User: My target is a bacterial lipoyl-binding domain-containing protein, possibly just one domain of it: MSEEIKAHITGVVFQIPTKKGDKVGAGDPVIVLESMKMEIPVEAPRAGVVREIRVQEGQTVQEGDTVAVLD

My starting binder is an antibody Fv: VH: EVQLVQSGAEVKKPGESLKISCKGSGYSLNDKWVGWVRQMPGKGLEWMGYIYISLNYARYSEKFKVQVTISADKSISTAYLQWSSLKASDTAMYYCARMLDVLTSDVKDHVWGQGTLVTVSS VL: DIVMTQTPLSLSVTPGQPASISCRSSQSLYVSDDIYALHWYLQKPGQSPQLLIYEASNRFSGVPDRFSGSGSGTDFTLKISRVEAEDVGVYYCMQGYQLPLTFGQGTKVEIK

Here is the predicted structure of the unmutated complex.
Amino acid sequence: MSEEIKAHITGVVFQIPTKKGDKVGAGDPVIVLESMKMEIPVEAPRAGVVREIRVQEGQTVQEGDTVAVLD
Amino acid sequence: EVQLVQSGAEVKKPGESLKISCKGSGYSLNDKWVGWVRQMPGKGLEWMGYIYISLNYARYSEKFKVQVTISADKSISTAYLQWSSLKASDTAMYYCARMLDVLTSDVKDHVWGQGTLVTVSS
Amino acid sequence: DIVMTQTPLSLSVTPGQPASISCRSSQSLYVSDDIYALHWYLQKPGQSPQLLIYEASNRFSGVPDRFSGSGSGTDFTLKISRVEAEDVGVYYCMQGYQLPLTFGQGTKVEIK
Repeated sequence: MSEEIKAHITGVVFQIPTKKGDKVGAGDPVIVLESMKMEIPVEAPRAGVVREIRVQEGQTVQEGDTVAVLD
Repeated sequence: EVQLVQSGAEVKKPGESLKISCKGSGYSLNDKWVGWVRQMPGKGLEWMGYIYISLNYARYSEKFKVQVTISADKSISTAYLQWSSLKASDTAMYYCARMLDVLTSDVKDHVWGQGTLVTVSS
Repeated sequence: DIVMTQTPLSLSVTPGQPASISCRSSQSLYVSDDIYALHWYLQKPGQSPQLLIYEASNRFSGVPDRFSGSGSGTDFTLKISRVEAEDVGVYYCMQGYQLPLTFGQGTKVEIK
């Protein structure tokens, strides 16, 4: 039912292209991180609706942190 | 008007390298992914992988991830599919596509390129 | 990986008669609000695939209303109410629920 989307690397939130209520497809970037000067998307693992975004642009996240929740 | 224009047909020999292209026009592809689809002669469609052009970030189907490289040049809205050493079994039609997301927000952006026929024979 | 199974793999249809193609997925394609991540494509001879039906039941722009899609969960159907000569080709269902994206085997539709 709901599913946590976790950062797969440590990085800084560079961009958040989605918001609560957005419909996303499998593989769509939900959050974009910056790590070692690379822009790396944290992707939706499946199609769904964004229930919650738990981070802000500029925030540092660690690998394993939940950054968003899908319904 | 959105179009994906692919590079022309290729006739190659086993062991040669090849890079084919897929260029977007009519709008920016920077915030969209572009998929690559293989169709072997007389066979169905197989998703190979995709790339987000703006991020130069590619993901691969497990079957294809060691066989090809997917890359992009965002300055010209172009995605690439590349082999370092072709095999006869790479003979196929290759399509790029903005395949439909599961949600309706991008339906009008749906488009397939015209295909690039790659023939690999001795 | 989600396996998509189409039946039949081949249809030979008298012009003006209906056709029906079934697509079954190995797991539910439900997203939300009666939206299913199941799409139908037609590849006419010598052409690129073209979108017909998206999200199980919505016709893409320019697709004639003789094409309709239905279904839910794991079972989906594409119907052509009256087959015309221009409808020949191979029909594919595709799931967009999760990566890797996967297609059914294709259903070749011919006029007999």

Where does it sit?

Model: It covers strands and loops where small target residues (A26, G27, A47, G48) and prolines (P29, P41) lie among charged ones (K23, D28, E39, E43, R46). All structures and outcomes here are computed, not measured, so real binding may differ.

HC and LC mark the binder's heavy and light chains, each numbered sequentially; residues without a prefix are the target's. Each mutant is built on and compared with the incumbent, the best design so far.

User: Do HC Y50→F, LC I35→L and LC L99→I reduce affinity for the target?

Model: Yes, predicted affinity falls sharply. HC Y50 rests against G27 and hydrogen-bonds to its backbone and to E43, while LC I35 meets K23 and LC L99 meets A26. The mutant cannot be placed reliably. Phenylalanine lacks tyrosine's hydroxyl, a plausible cost, but the LC mutations may contribute.

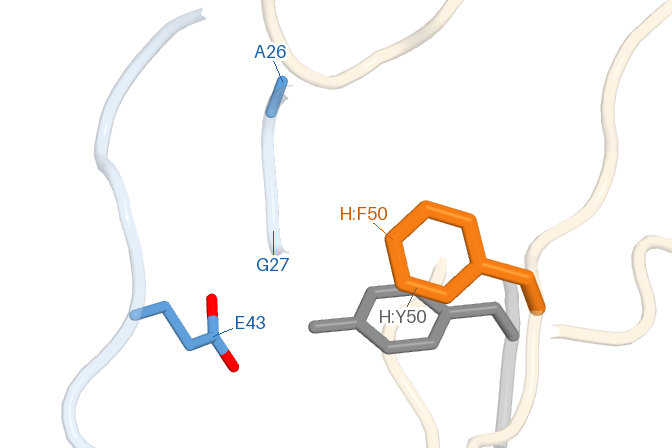
HC Y50→F, with the old side chain gray, the new one orange, and target A26, G27 and E43 blue. Only one of the repeated predictions is pictured each time, with dashes for its possible hydrogen bonds; the text counts only contacts that most of the models share.

User: Is the mutant with HC Y50→P, HC Y57→N and HC L103→I worth synthesizing for tighter binding?

Model: No, it is predicted to bind worse. It gives up the hydrogen-bonding HC Y50 and the HC Y57 ring lying on P41; HC L103 only grazes K23 and V24. Its placement is uncertain, so blaming the lost tyrosines is an inference.

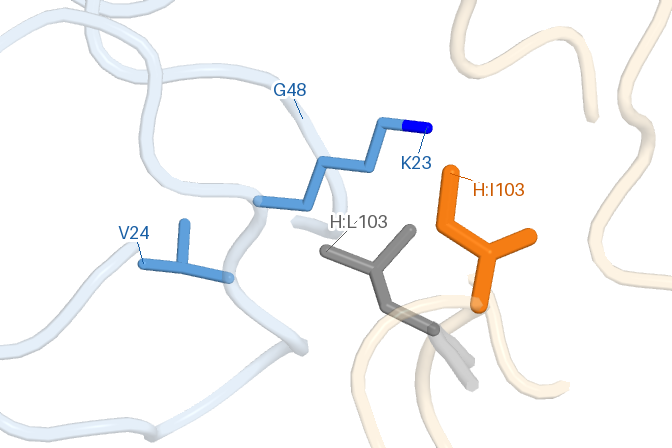
HC L103→I with target K23, V24 and G48.

User: Should HC Y50→R, LC G96→N and LC L99→E make binding worse than the incumbent's?

Model: Yes, much worse in the prediction. No dependable arrangement emerges. LC G96 skims A26 and A47, where asparagine adds bulk, and glutamate puts a charge where LC L99 meets nonpolar A26. Arginine might seem a partner for E43, but may not reproduce tyrosine's fit.

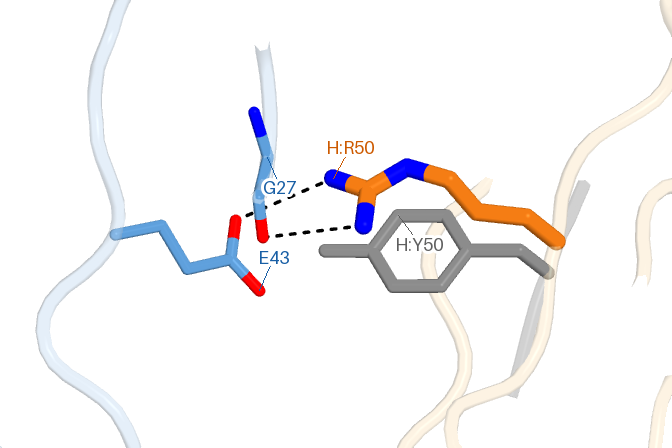
HC Y50→R with target G27 and E43.

User: Where does the mutant with HC Y50→R, HC L55→N and LC Y97→Q land relative to the incumbent?

Model: Far below it, as modelled. Besides HC Y50, it replaces HC L55, which lies against E39 and P41, and LC Y97, which leans on R46 and bonds backbone to backbone with A47. Small polar amides probably pack less well here, though the new contacts are unresolved.

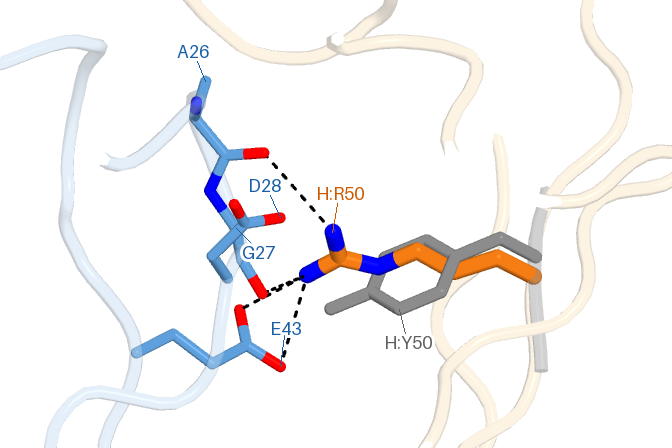
HC Y50→R with target A26, G27, D28 and E43.

User: Do HC V102→K, LC S32→N and LC Y97→Q reduce affinity?

Model: Yes, a large drop is predicted. HC V102 has no lasting contact and LC S32 only brushes V49, so suspicion falls on losing the LC Y97 ring beside R46. Without a trustworthy pose, the other mutations cannot be excluded.

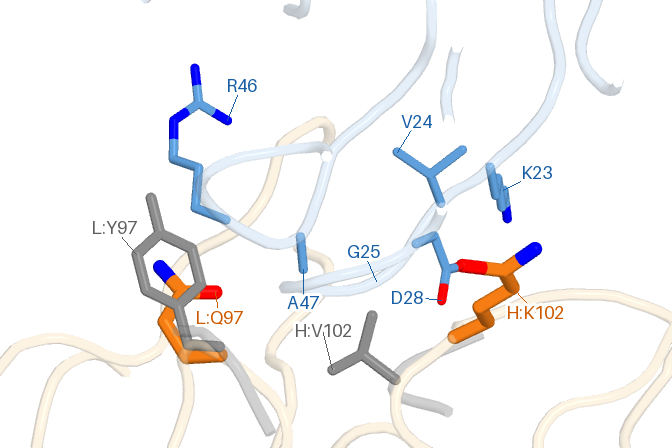
LC Y97→Q and HC V102→K with target K23, D28, R46 and A47.

User: Is the mutant with HC L55→I, HC L103→D and LC S32→D worth making?

Model: No, it is expected to bind far worse. Isoleucine changes the shape facing E39 and P41, and aspartates replace light contacts with K23, V24 and V49. Added negative charge may suit this rather acidic site poorly, but the mutant's position is too uncertain to tell.

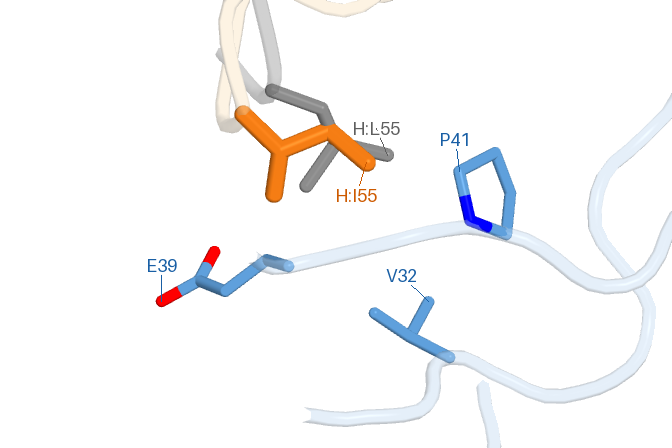
HC L55→I with target V32, E39 and P41.

User: Should I expect weaker binding from HC Y52→I, LC V31→K and LC Q98→P?

Model: Yes, predicted binding is far weaker than the incumbent's. HC Y52 covers P29, LC V31 fits against A47 and G48, and LC Q98 grazes A26, P45 and R46. No clear pose emerges. Ring loss, a long charged lysine or a proline-constrained loop could each be responsible.

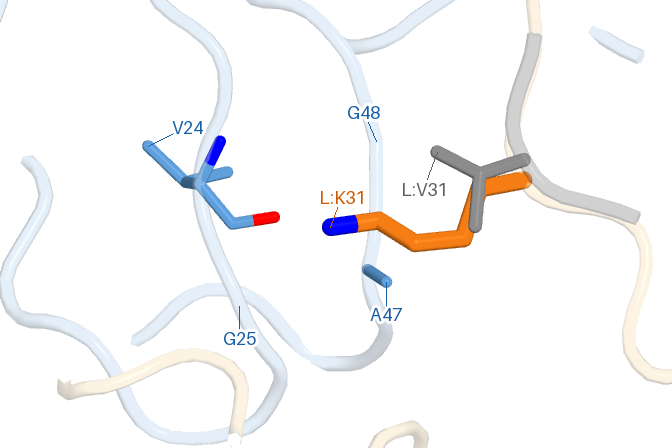
LC V31→K, laid onto the earlier design's pose, with target V24, G25, A47 and G48.

User: Where do HC D101→N, LC D34→G and LC G96→A put the design?

Model: Above the incumbent in predicted binding, so all three carry forward. HC D101 sits near the like-charged D28, whereas neutral asparagine hydrogen-bonds to D28 and the A26 backbone. Trading repulsion for bonding probably explains the gain, although HC W33 loses its bond to D28 and no mutation is isolated. LC position 34 still has no stable contact, and LC position 96 still skims A26 and A47.

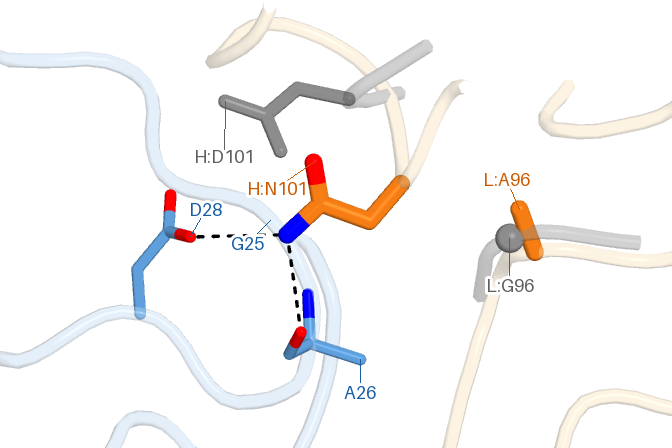
HC D101→N and LC G96→A with target G25, A26 and D28.

User: Do HC Y50→I, LC Y97→E and LC L99→M lower affinity?

Model: Yes, the computed loss is large. Isoleucine cannot keep the hydrogen bond from HC Y50 to E43, and methionine alters the side chain meeting A26. Glutamate could in principle pair with R46, but removes the ring resting there. The new contacts cannot be assigned with confidence.

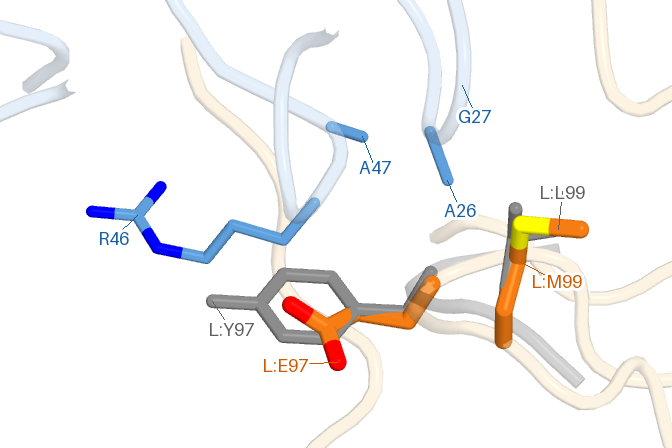
LC Y97→E and LC L99→M, laid onto the earlier design's pose, with target A26, G27, R46 and A47.

User: Would HC V102→A, HC T104→D and HC D106→G be worth synthesizing together?

Model: Likely so: the mutant is predicted to bind better and becomes the incumbent. HC T104 hardly reaches K23 and D28, while aspartate settles against K23 in a salt bridge, the likeliest source of the gain. HC A102 gives up the valine's contact with A47, and HC position 106 has no steady partner either way.

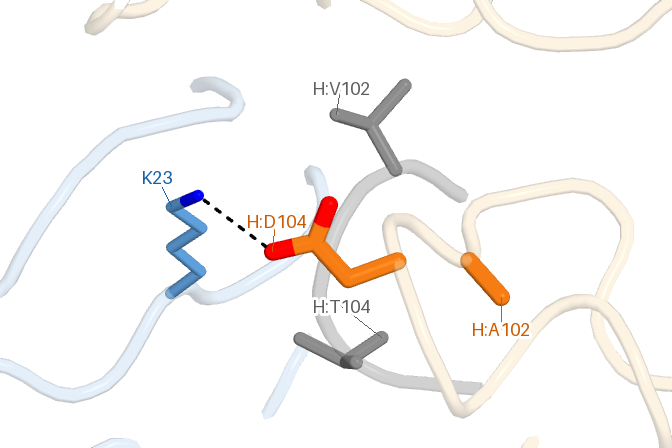
HC T104→D and HC V102→A with target K23, the old binder laid onto the new pose.

User: Should the mutant with HC L29→I, HC M99→N and LC I35→V bind worse?

Model: No, it is predicted to bind about the same, and the incumbent stays. Neither HC position engages the target steadily, before or after. The shorter LC V35 loosens contact with K23, suggesting that this packing has some slack.

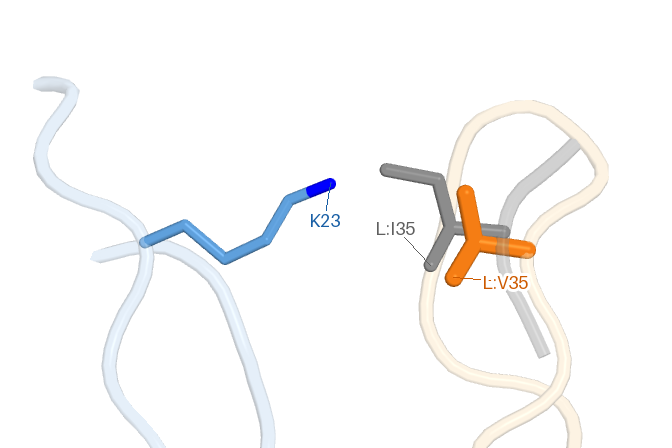
LC I35→V with target K23.

User: Where does the mutant with HC Y50→R, LC V31→T and LC A96→E land?

Model: Far below the incumbent, by prediction. The binder shifts, and HC R50 bonds to the A26 backbone instead of E43. LC T31 keeps A47 but loses G48, while LC E96 remains a glancing contact. HC W33 gains a bond to D28 and HC Y57 engages E43, but HC N101 loses its bond to A26 and HC D104 leaves K23. Those losses seem to outweigh the gains.

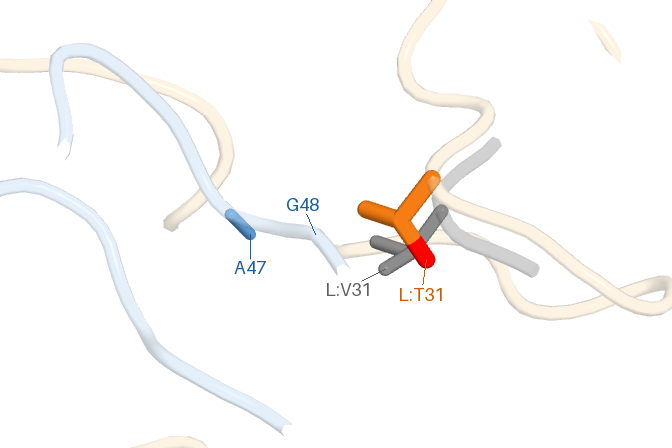
LC V31→T with target A47 and G48.

User: Do HC Y52→S, HC D104→Q and LC A96→F reduce affinity?

Model: Yes, modelled affinity drops steeply. In the incumbent, HC Y52 covers P29 and bonds to the G27 backbone; little serine holds neither. Uncharged HC Q104 forfeits the salt bridge and only brushes K23. LC F96 gains no firmer contact for its bulk, so the HC mutations look more responsible.

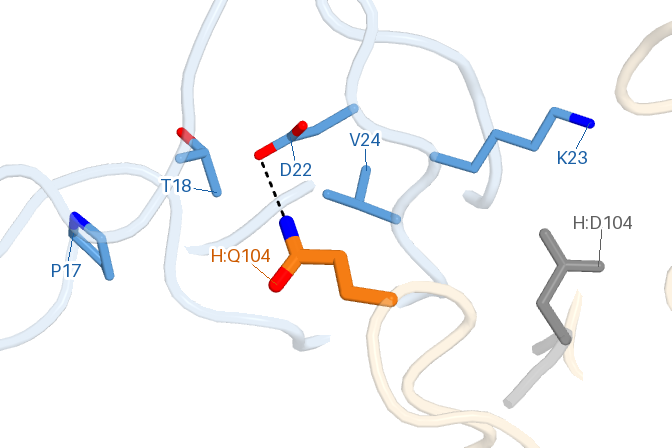
HC D104→Q with target D22, K23 and V24, the old binder laid onto the new pose.

User: For tighter binding, is the mutant with HC Y52→I, HC N101→D and LC A96→G worth making?

Model: No, it is predicted to bind much worse. HC I52 touches P29 and P41 but loses the bond to G27. HC D101 drops the bonds to A26 and D28, plausibly through charge repulsion, and the salt bridge from HC D104 to K23 also goes. LC G96 changes little, and new HC L55 packing against V32 apparently cannot compensate.

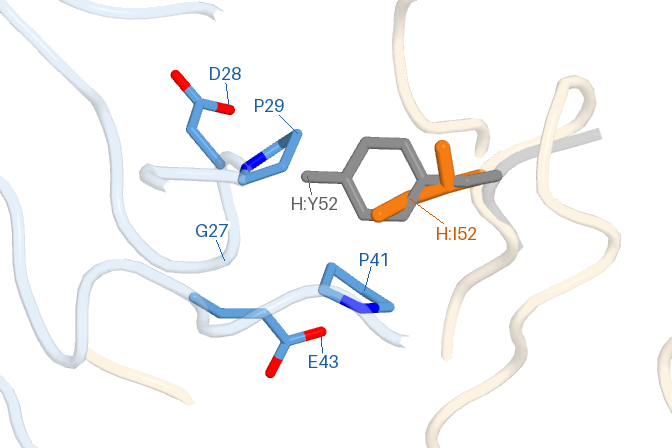
HC Y52→I with target G27, P29 and P41.

User: Should HC R59→L, HC N101→Y and HC D104→Y weaken binding?

Model: Yes, it is expected to be far weaker than the incumbent's. HC L59 loses the salt bridge to E43, and HC Y104 touches K23 without pairing charges. HC Y101 bonds to D28 but not A26, and HC Y50 lets go of E43. Although HC W33 gains contact with G27 and D28, the lost polar pairings probably matter more.

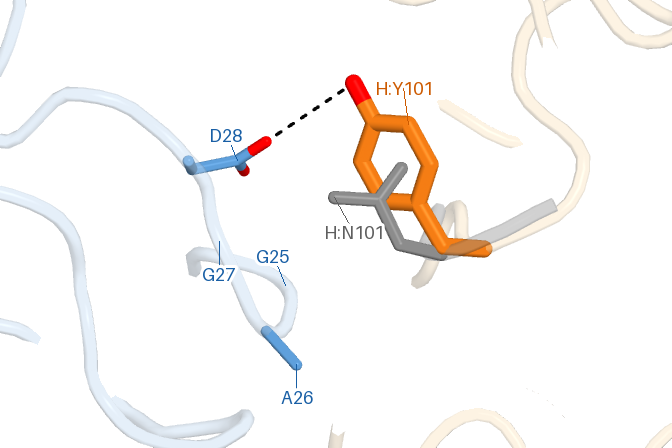
HC N101→Y with target A26, G27 and D28.

User: Where do HC W33→L, HC M99→N and HC S105→P leave the design?

Model: Above the incumbent in the prediction, so they are kept. HC W33 only skims A26 and D28, whereas the smaller leucine nestles against D28. HC positions 99 and 105 make no stable contact before or after. Elsewhere, HC L55 reaches V32, HC Y57 packs against and hydrogen-bonds to E43, and LC Q98 loses its packing with R46. A subtle reseating may explain the gain, but no single mutation can take credit.

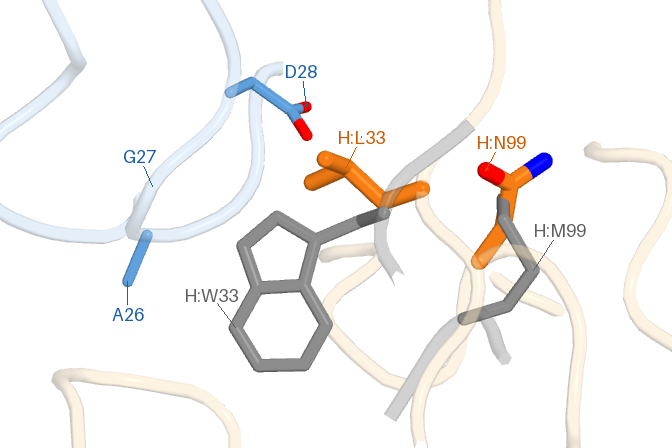
HC W33→L and HC M99→N with target A26, G27 and D28.

User: Which design is best overall?

Model: This latest incumbent, predicted to bind far better than the start, with a confidently modelled interface. It carries HC W33→L, HC M99→N, HC D101→N, HC V102→A, HC T104→D, HC S105→P, HC D106→G, LC D34→G and LC G96→A.

Its sequence is: VH: EVQLVQSGAEVKKPGESLKISCKGSGYSLNDKLVGWVRQMPGKGLEWMGYIYISLNYARYSEKFKVQVTISADKSISTAYLQWSSLKASDTAMYYCARNLNALDPGVKDHVWGQGTLVTVSS VL: DIVMTQTPLSLSVTPGQPASISCRSSQSLYVSDGIYALHWYLQKPGQSPQLLIYEASNRFSGVPDRFSGSGSGTDFTLKISRVEAEDVGVYYCMQAYQLPLTFGQGTKVEIK

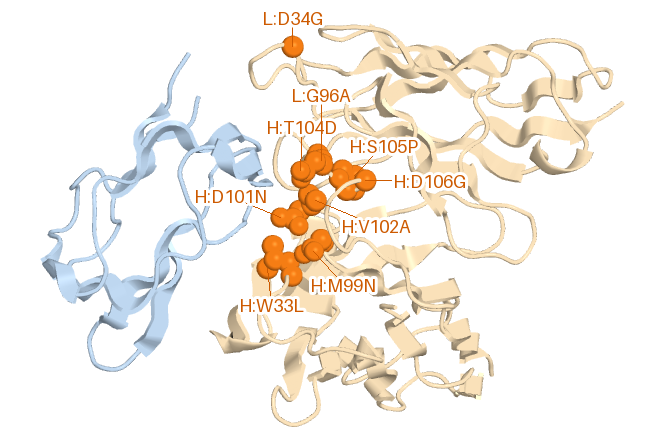
The final complex, with the target pale blue, the binder pale orange and side chains that differ from the start as orange spheres.

User: What does this target want from a binder?

Model: The predictions favor matched polar partners: a neutral amide at HC 101 for D28 and the A26 backbone, aspartate at HC 104 beside K23, and HC R59, HC Y50 and HC Y57 around E43. In the final model, HC D104 still touches K23, but LC E55 supplies the salt bridge.

They also favor tyrosines at HC 52, HC 57 and LC 97, against P29, P41 and R46 respectively. Aliphatic side chains complete the fit: HC L33 on D28, HC L55 on V32, E39 and P41, LC L99 on A26, and HC L103 and LC V31 on A47 and G48.

Because mutations come in groups, these preferences are inferences. The predictions argue against replacing the interface tyrosines, placing an acid beside D28, or removing the charges facing K23 and E43.